# Designing a nanobody against a bacterial GCN5-related N-acetyltransferase

A lysine on an early strand of the target, a bacterial GCN5-related N-acetyltransferase, meets two of the starting nanobody's binding loops, CDR1 and CDR2. CDR3 pairs with the nearby backbone. All structures and binding outcomes here are computed, and none is measured.

Target: MLPTIRKATTGDISQIVDFQMNMALETERLELNRDILTAGVTNVLTGDRGASYYMAEIEGTLAGMLMITLEWSDWRNGWVWWIQSVYTRPEFRGKGLYKMLYSHIVNLAEKSEEVSGIRLYVDKTNTSAQKVYKTLGMNGDHYLVYEWMKG

Starting binder: QVQLVESGGGLVQPGGSLRLSCAASGSSFAILDLGWYRQAPGKQRELVAHITNLGVKEYADSVKGRFTISRDNAKNTVYLQMNSLKPEDTAVYYCNEYFETVYYENYTPTYTSLSWGQGTQVTVSS

Predicted complex (target, then binder):
Amino acid sequence: MLPTIRKATTGDISQIVDFQMNMALETERLELNRDILTAGVTNVLTGDRGASYYMAEIEGTLAGMLMITLEWSDWRNGWVWWIQSVYTRPEFRGKGLYKMLYSHIVNLAEKSEEVSGIRLYVDKTNTSAQKVYKTLGMNGDHYLVYEWMKG
Amino acid sequence: QVQLVESGGGLVQPGGSLRLSCAASGSSFAILDLGWYRQAPGKQRELVAHITNLGVKEYADSVKGRFTISRDNAKNTVYLQMNSLKPEDTAVYYCNEYFETVYYENYTPTYTSLSWGQGTQVTVSS
Repeated sequence: MLPTIRKATTGDISQIVDFQMNMALETERLELNRDILTAGVTNVLTGDRGASYYMAEIEGTLAGMLMITLEWSDWRNGWVWWIQSVYTRPEFRGKGLYKMLYSHIVNLAEKSEEVSGIRLYVDKTNTSAQKVYKTLGMNGDHYLVYEWMKG
Repeated sequence: QVQLVESGGGLVQPGGSLRLSCAASGSSFAILDLGWYRQAPGKQRELVAHITNLGVKEYADSVKGRFTISRDNAKNTVYLQMNSLKPEDTAVYYCNEYFETVYYENYTPTYTSLSWGQGTQVTVSS
């Protein structure tokens, strides 16, 4: 029952697309354009986009994922990693899978002197996720996120 | 499959420095996890350094503080800067692509080598 964690490969493209489609529908009631999303996921897995997906598998079945993107912090002379696109398949929820993925990312960050920290966005109404992040030692009290999206 | 070609090996005196280069082709370099291994005569190939696509670096204890791994995604190249070289660093150095799998029981990574270069000889001799 314990998961294995690995970086995604191009063989994971269709499953990552499915995870992202399901996540957007579940959390934002948004049906993403599958062709645009497939191109975007492919670009992450085949190009220099400053992003990486990490996959959790249980007995050969992909059970969840997250994505890391990079931010340069001149204040810290180092990188800040952003956790994005977090998804766990419904049948594997409630088993601590996200904590395992998060712990893997923390371990990688601790191995690098060039990485200064980890950030993420969380929906203001997702009090369950907010509690998990607080238990993991993350601070959500300092900033609000504002966005302007083209189009 | 990525194709890897090492260069920069040679003969150097103890205490000297050498920089190895590994040029990659055939796959998108920016997403690869890459490393350097070495093999001395009569010994098994051993890890020297790893660098992930995110820039996370790991070194064998025997080279920490003396060797630096780096990558230049614009040039599709990974480097190994070797300083304060010792006779025991004499080996064929191989560039590789690796794949990390972590088993959650104890957070111990397992590394699988996916592709290897042909190697470059480094000889440290007075």

Numbering is sequential along each chain and follows no antibody scheme. Each mutant is built on and compared with the current lead, initially the starting binder.

1. The binder's Asp33, in CDR1, forms a salt bridge with target Lys7. True or false: changing aspartate 33 to phenylalanine weakens binding?

Prediction: True, predicted binding is far weaker, and the change is dropped. No reliable bound arrangement emerges, plausibly because a neutral ring cannot replace the lysine's charged partner.

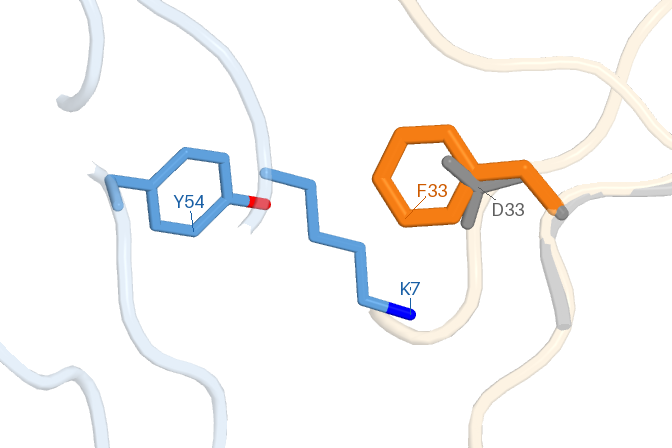
Aspartate 33 (gray, the old side chain) to phenylalanine (orange, the new), with target Lys7 and Tyr54 in blue. Throughout, dashed lines are the polar contacts of just the one model drawn; the discussion ignores those that don't recur across predictions.

2. In CDR3, Phe99 rests against target Arg6 and Thr9, and Tyr107 against target Ser103. Imagine changing phenylalanine 99 to tyrosine and tyrosine 107 to aspartate. How would affinity compare?

Prediction: Computed affinity is much lower, so the current lead stays. The binder's placement is too uncertain to explain the loss, and neither change can be blamed individually.

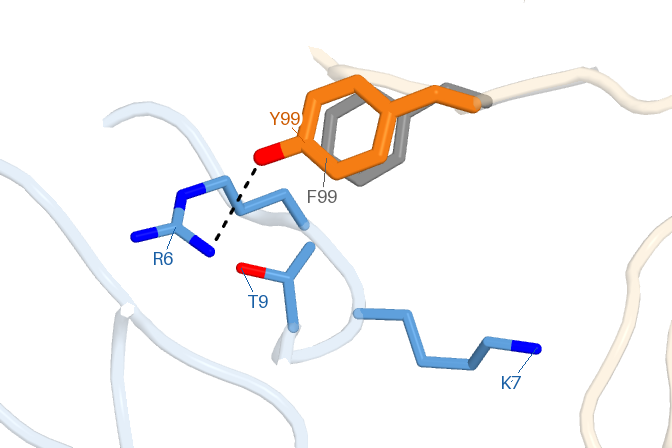
Phenylalanine 99 to tyrosine, with target Arg6, Lys7 and Thr9.

3. Tyr103, in CDR3, touches target Thr4. Where does the tyrosine 103 to tryptophan mutant land relative to the current lead?

Prediction: Below it, and it is set aside. Tryptophan contacts target Leu2 as well as Thr4, and binder Glu58 reaches target Lys111. These gains do not explain the decline, though the larger ring may fit awkwardly.

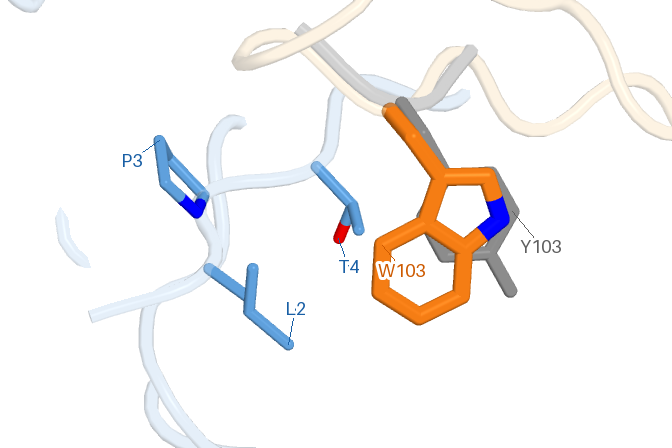
Tyrosine 103 to tryptophan, with target Leu2, Pro3 and Thr4.

4. Ile31, in CDR1, lies against target Leu45 and Thr46, and its backbone hydrogen-bonds to Lys7. True or false: isoleucine 31 to tyrosine makes a weaker binder?

Prediction: False, modelled binding strengthens, and this becomes the current lead. Tyr31 keeps the backbone bond, touches target Lys7, Val44, Leu45 and Ser52, and hydrogen-bonds to Ala8's backbone. Binder Asn53 gains a bond to the target backbone at Ala51, while binder Ser28 loses one at Thr46. A neutral ring with a polar tip may suit this partly hydrophobic patch.

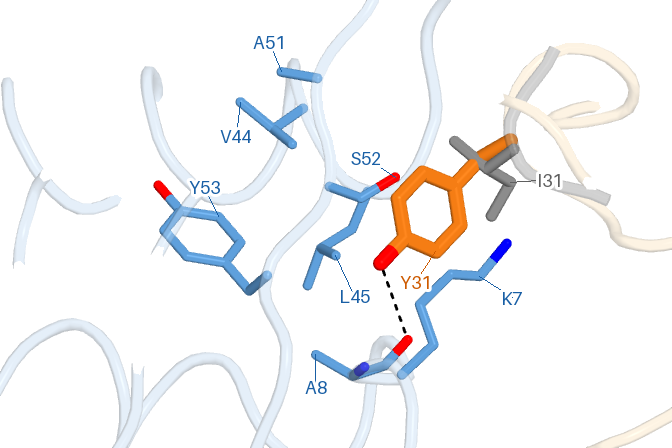
Isoleucine 31 to tyrosine, with target Lys7, Ala8, Val44, Leu45 and Ser52.

5. Binder Tyr31 now contacts target Lys7, Ala8, Val44, Leu45 and Ser52. Suppose the only change is tyrosine 31 to lysine. What happens to affinity?

Prediction: It is expected to fall, so tyrosine stays. Lysine bonds to the target backbone at Val44 and Ala51 and touches Leu45 and Thr46, but the Ala8 bond disappears. The new bonds may not repay the cost of partly burying a charge.

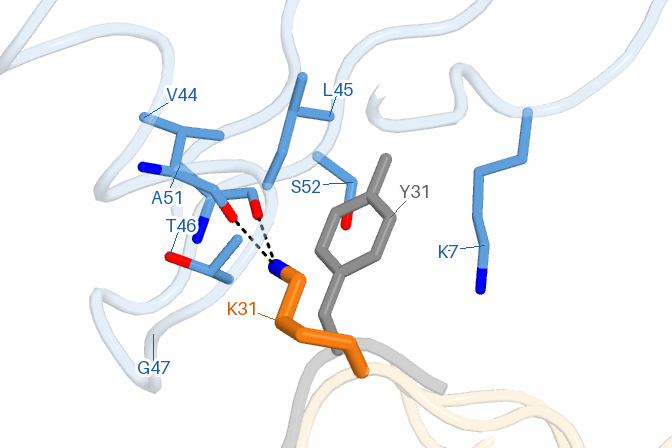
Tyrosine 31 to lysine, with target Val44, Leu45, Thr46 and Ala51.

6. Gly55, in CDR2, only grazes target Ser112. Where does glycine 55 to proline place the binder against the current lead?

Prediction: On par, and glycine stays. Proline meets target Trp79 and makes a backbone hydrogen bond with Ser112, while binder Leu54 loses target Leu70 and gains Tyr54. The loop appears to rearrange its contacts without net benefit.

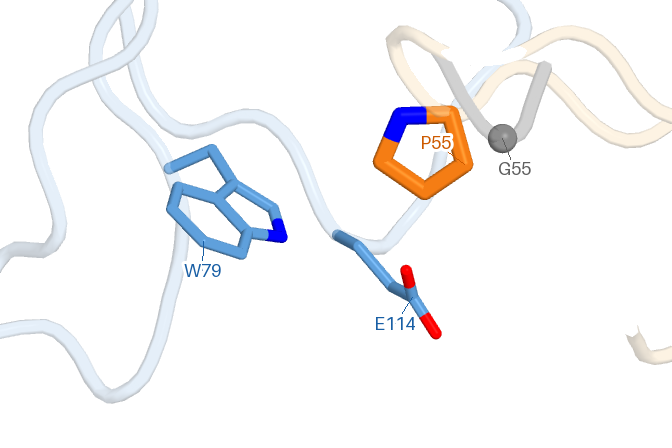
Glycine 55 to proline, with target Trp79 and Glu114.

7. The binder's Tyr31 ring sits against target Lys7, Val44, Leu45 and Ser52. True or false: tyrosine 31 to valine weakens binding?

Prediction: False; computed binding barely shifts, and tyrosine is retained. Valine touches target Leu45 and Thr46, and binder Ser28 regains its bond to Thr46. Isoleucine made these contacts too, so they do not explain why only valine matches tyrosine.

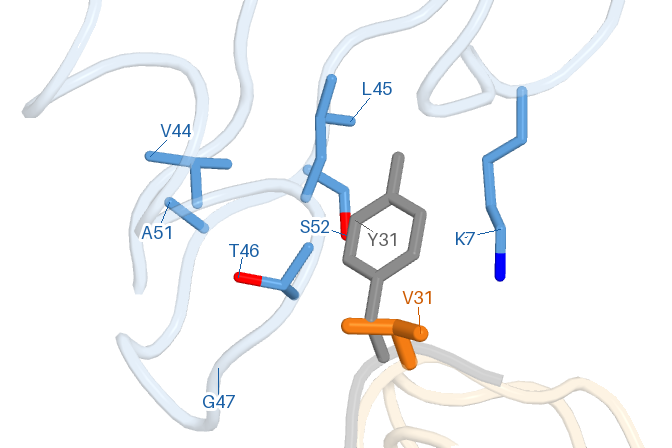
Tyrosine 31 to valine, with target Lys7, Val44, Leu45 and Thr46.

8. Picture a mutant differing only by tyrosine 31 to glutamate, replacing the side chain that touches target Val44 and bonds to Ala8. How would its affinity compare?

Prediction: Modelled affinity is lower, and the current lead stands. Glutamate keeps the backbone bond to target Lys7 and touches Leu45 and Thr46, much like valine. Since lysine also fares worse, charge of either sign seems unwelcome. Both mutants also lose binder Leu54's contact with target Ile68.

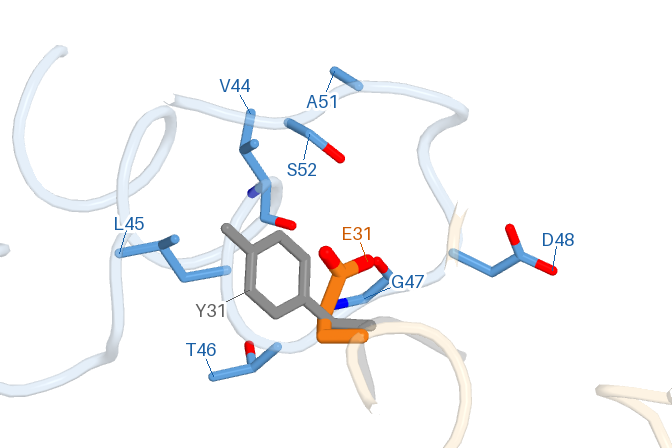
Tyrosine 31 to glutamate, with target Val44, Leu45, Thr46 and Asp48.

9. Phe99, in CDR3, leans on target Arg6 and Thr9. Where does phenylalanine 99 to glutamine land relative to the current lead?

Prediction: Above it, and Gln99 is carried forward with Tyr31. Glutamine hydrogen-bonds to the backbone of target Lys7, and binder Tyr31 adds packing against Ala8. An amide probably suits this available backbone better than a nonpolar ring does.

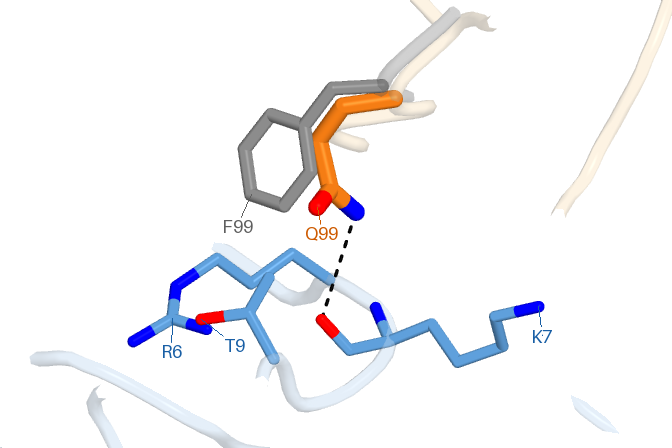
Phenylalanine 99 to glutamine, with target Arg6, Lys7 and Thr9.

10. Ser28, in CDR1, touches target Thr46. True or false: serine 28 to glutamate makes a weaker binder?

Prediction: False; predicted binding hardly moves, and serine stays. Glutamate also touches Thr46 and finds no salt bridge, so its charge may simply face water.

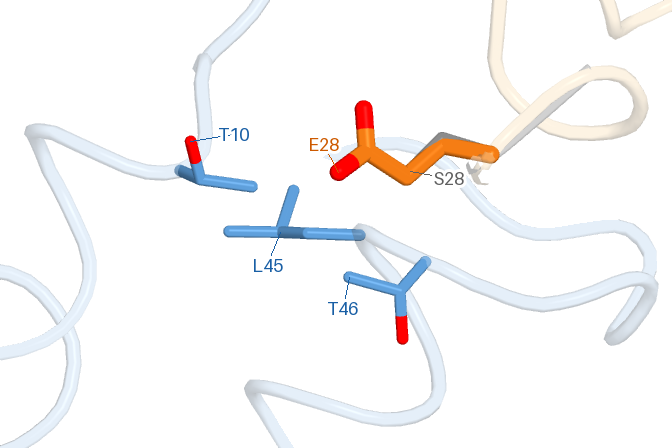
Serine 28 to glutamate, with target Thr10, Leu45 and Thr46.

11. Binder Gly55 makes only glancing contact with target Ser112. Imagine changing glycine 55 to arginine. How would affinity compare?

Prediction: Expected affinity is roughly unchanged, and the change is not kept. Arginine merely brushes target Ser112 and Glu114, without forming a salt bridge. Together with proline, this suggests a tolerant position at the rim.

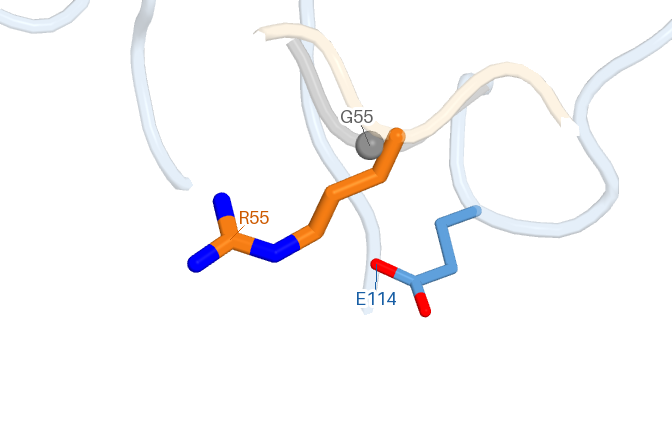
Glycine 55 to arginine, with target Glu114.

12. Binder Tyr103 rests on target Thr4. Where does tyrosine 103 to serine stand against the current lead?

Prediction: Level with it, so tyrosine remains. Serine scarcely reaches target Pro3 and Thr4. The ring seems dispensable, perhaps because the backbone bonds of binder Val102 and Tyr104 hold this stretch.

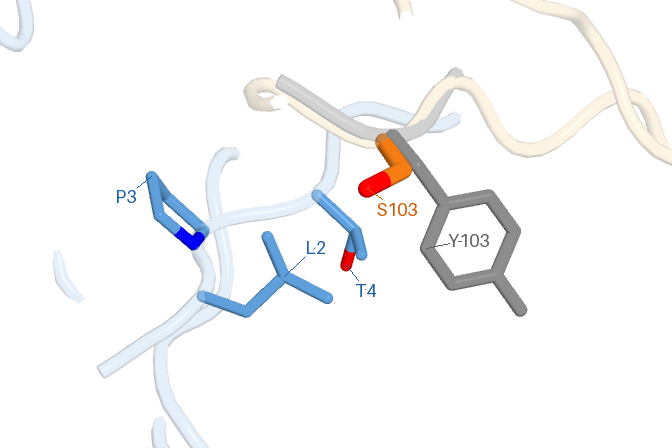
Tyrosine 103 to serine, with target Leu2, Pro3 and Thr4.

13. In CDR1, Ser28 touches target Thr46, while Tyr31 contacts target Lys7, Ala8, Val44, Leu45 and Ser52. True or false: serine 28 to valine plus tyrosine 31 to glutamate weakens binding?

Prediction: True, computed binding drops sharply, and both changes are discarded. Valine touches target Thr46 and Gly47, while glutamate gives up Ala8, Val44 and Ser52. Glutamate alone harmed an earlier lead and probably contributes here, but valine's share is unknown.

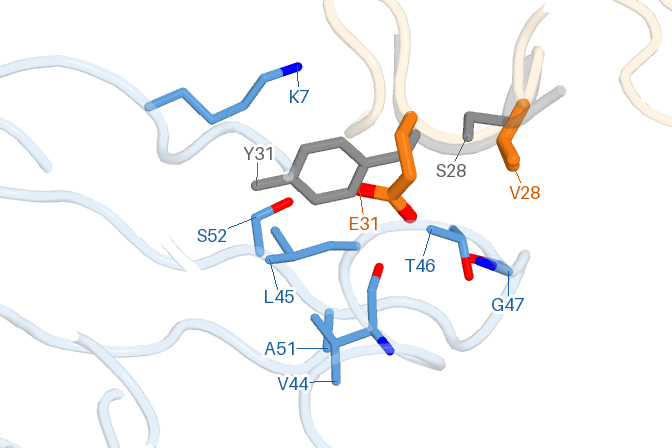
Tyrosine 31 to glutamate and serine 28 to valine, with target Lys7, Leu45, Thr46 and Gly47.

14. Neither Thr52 in CDR2 nor Pro109 in CDR3 touches the target consistently. Imagine changing threonine 52 to isoleucine and proline 109 to arginine. How would affinity compare?

Prediction: Modelled affinity is higher, and both changes join the current lead. Isoleucine settles against target Leu108, and arginine hydrogen-bonds to target Asn107, although it lies near the similarly charged Lys111. Either new contact with this helix could help, but neither change is tested alone.

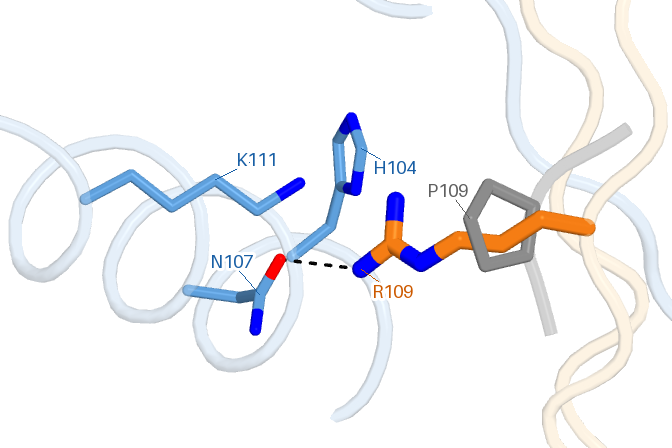
Proline 109 to arginine, with target His104, Asn107 and Lys111.

15. In CDR2, Asn53 hydrogen-bonds to target Lys7, Ser52 and the Ala51 backbone, while Lys57 skims target Lys111. Where does a mutant with asparagine 53 to valine and lysine 57 to tyrosine land?

Prediction: Far below the current lead, which stays. Valine contacts target Trp81 and Leu108, tyrosine only grazes target Glu114, and binder Glu58 loses its salt bridge to Lys111. Losing asparagine's hydrogen bonds is a likely cause, though the two changes cannot be separated.

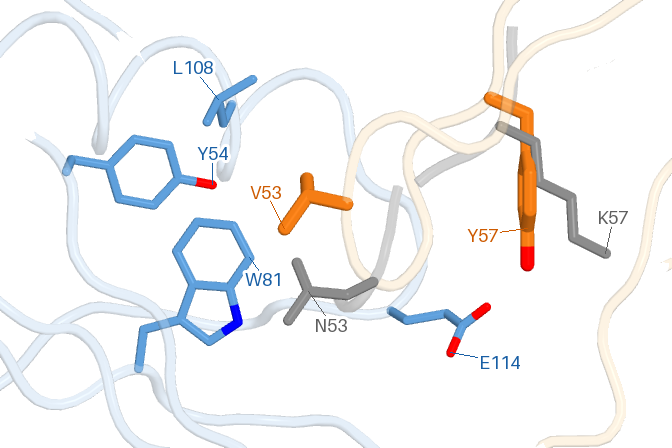
Asparagine 53 to valine and lysine 57 to tyrosine, with the old binder overlaid on the new pose beside target Tyr54, Trp81, Leu108 and Glu114.

The best design overall is mutant 14, which carries Tyr31, Ile52, Gln99 and Arg109. It is predicted to bind far better than the starting binder, through a confidently modelled interface.

Final binder: QVQLVESGGGLVQPGGSLRLSCAASGSSFAYLDLGWYRQAPGKQRELVAHIINLGVKEYADSVKGRFTISRDNAKNTVYLQMNSLKPEDTAVYYCNEYQETVYYENYTRTYTSLSWGQGTQVTVSS

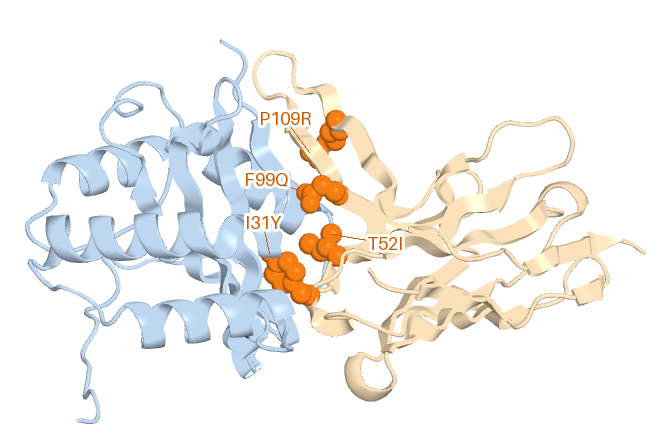
The whole final complex, with the target pale blue, the binder pale orange and side chains that differ from the start as orange spheres.

The predictions favor a binder that surrounds target Lys7 with polar partners: aspartate at 33 for the salt bridge, glutamine at 99 for the backbone bond, and probably asparagine at 53. Binder position 31 does best with tyrosine or valine, both uncharged. The favored design also pairs hydrophobic Ile52 and hydrogen-bonding Arg109 with target Leu108 and Asn107. It retains the hydrophobic contacts of binder Leu54 and Val56 around target Trp81, and the backbone pairing of binder Val102 and Tyr104, although no mutant tests these.

Binder positions 28 and 55 appear tolerant, and 103 accepts a small side chain. The predictions argue against a charge at 31, tryptophan at 103, and nonpolar replacements for the side chains that bond to target Lys7.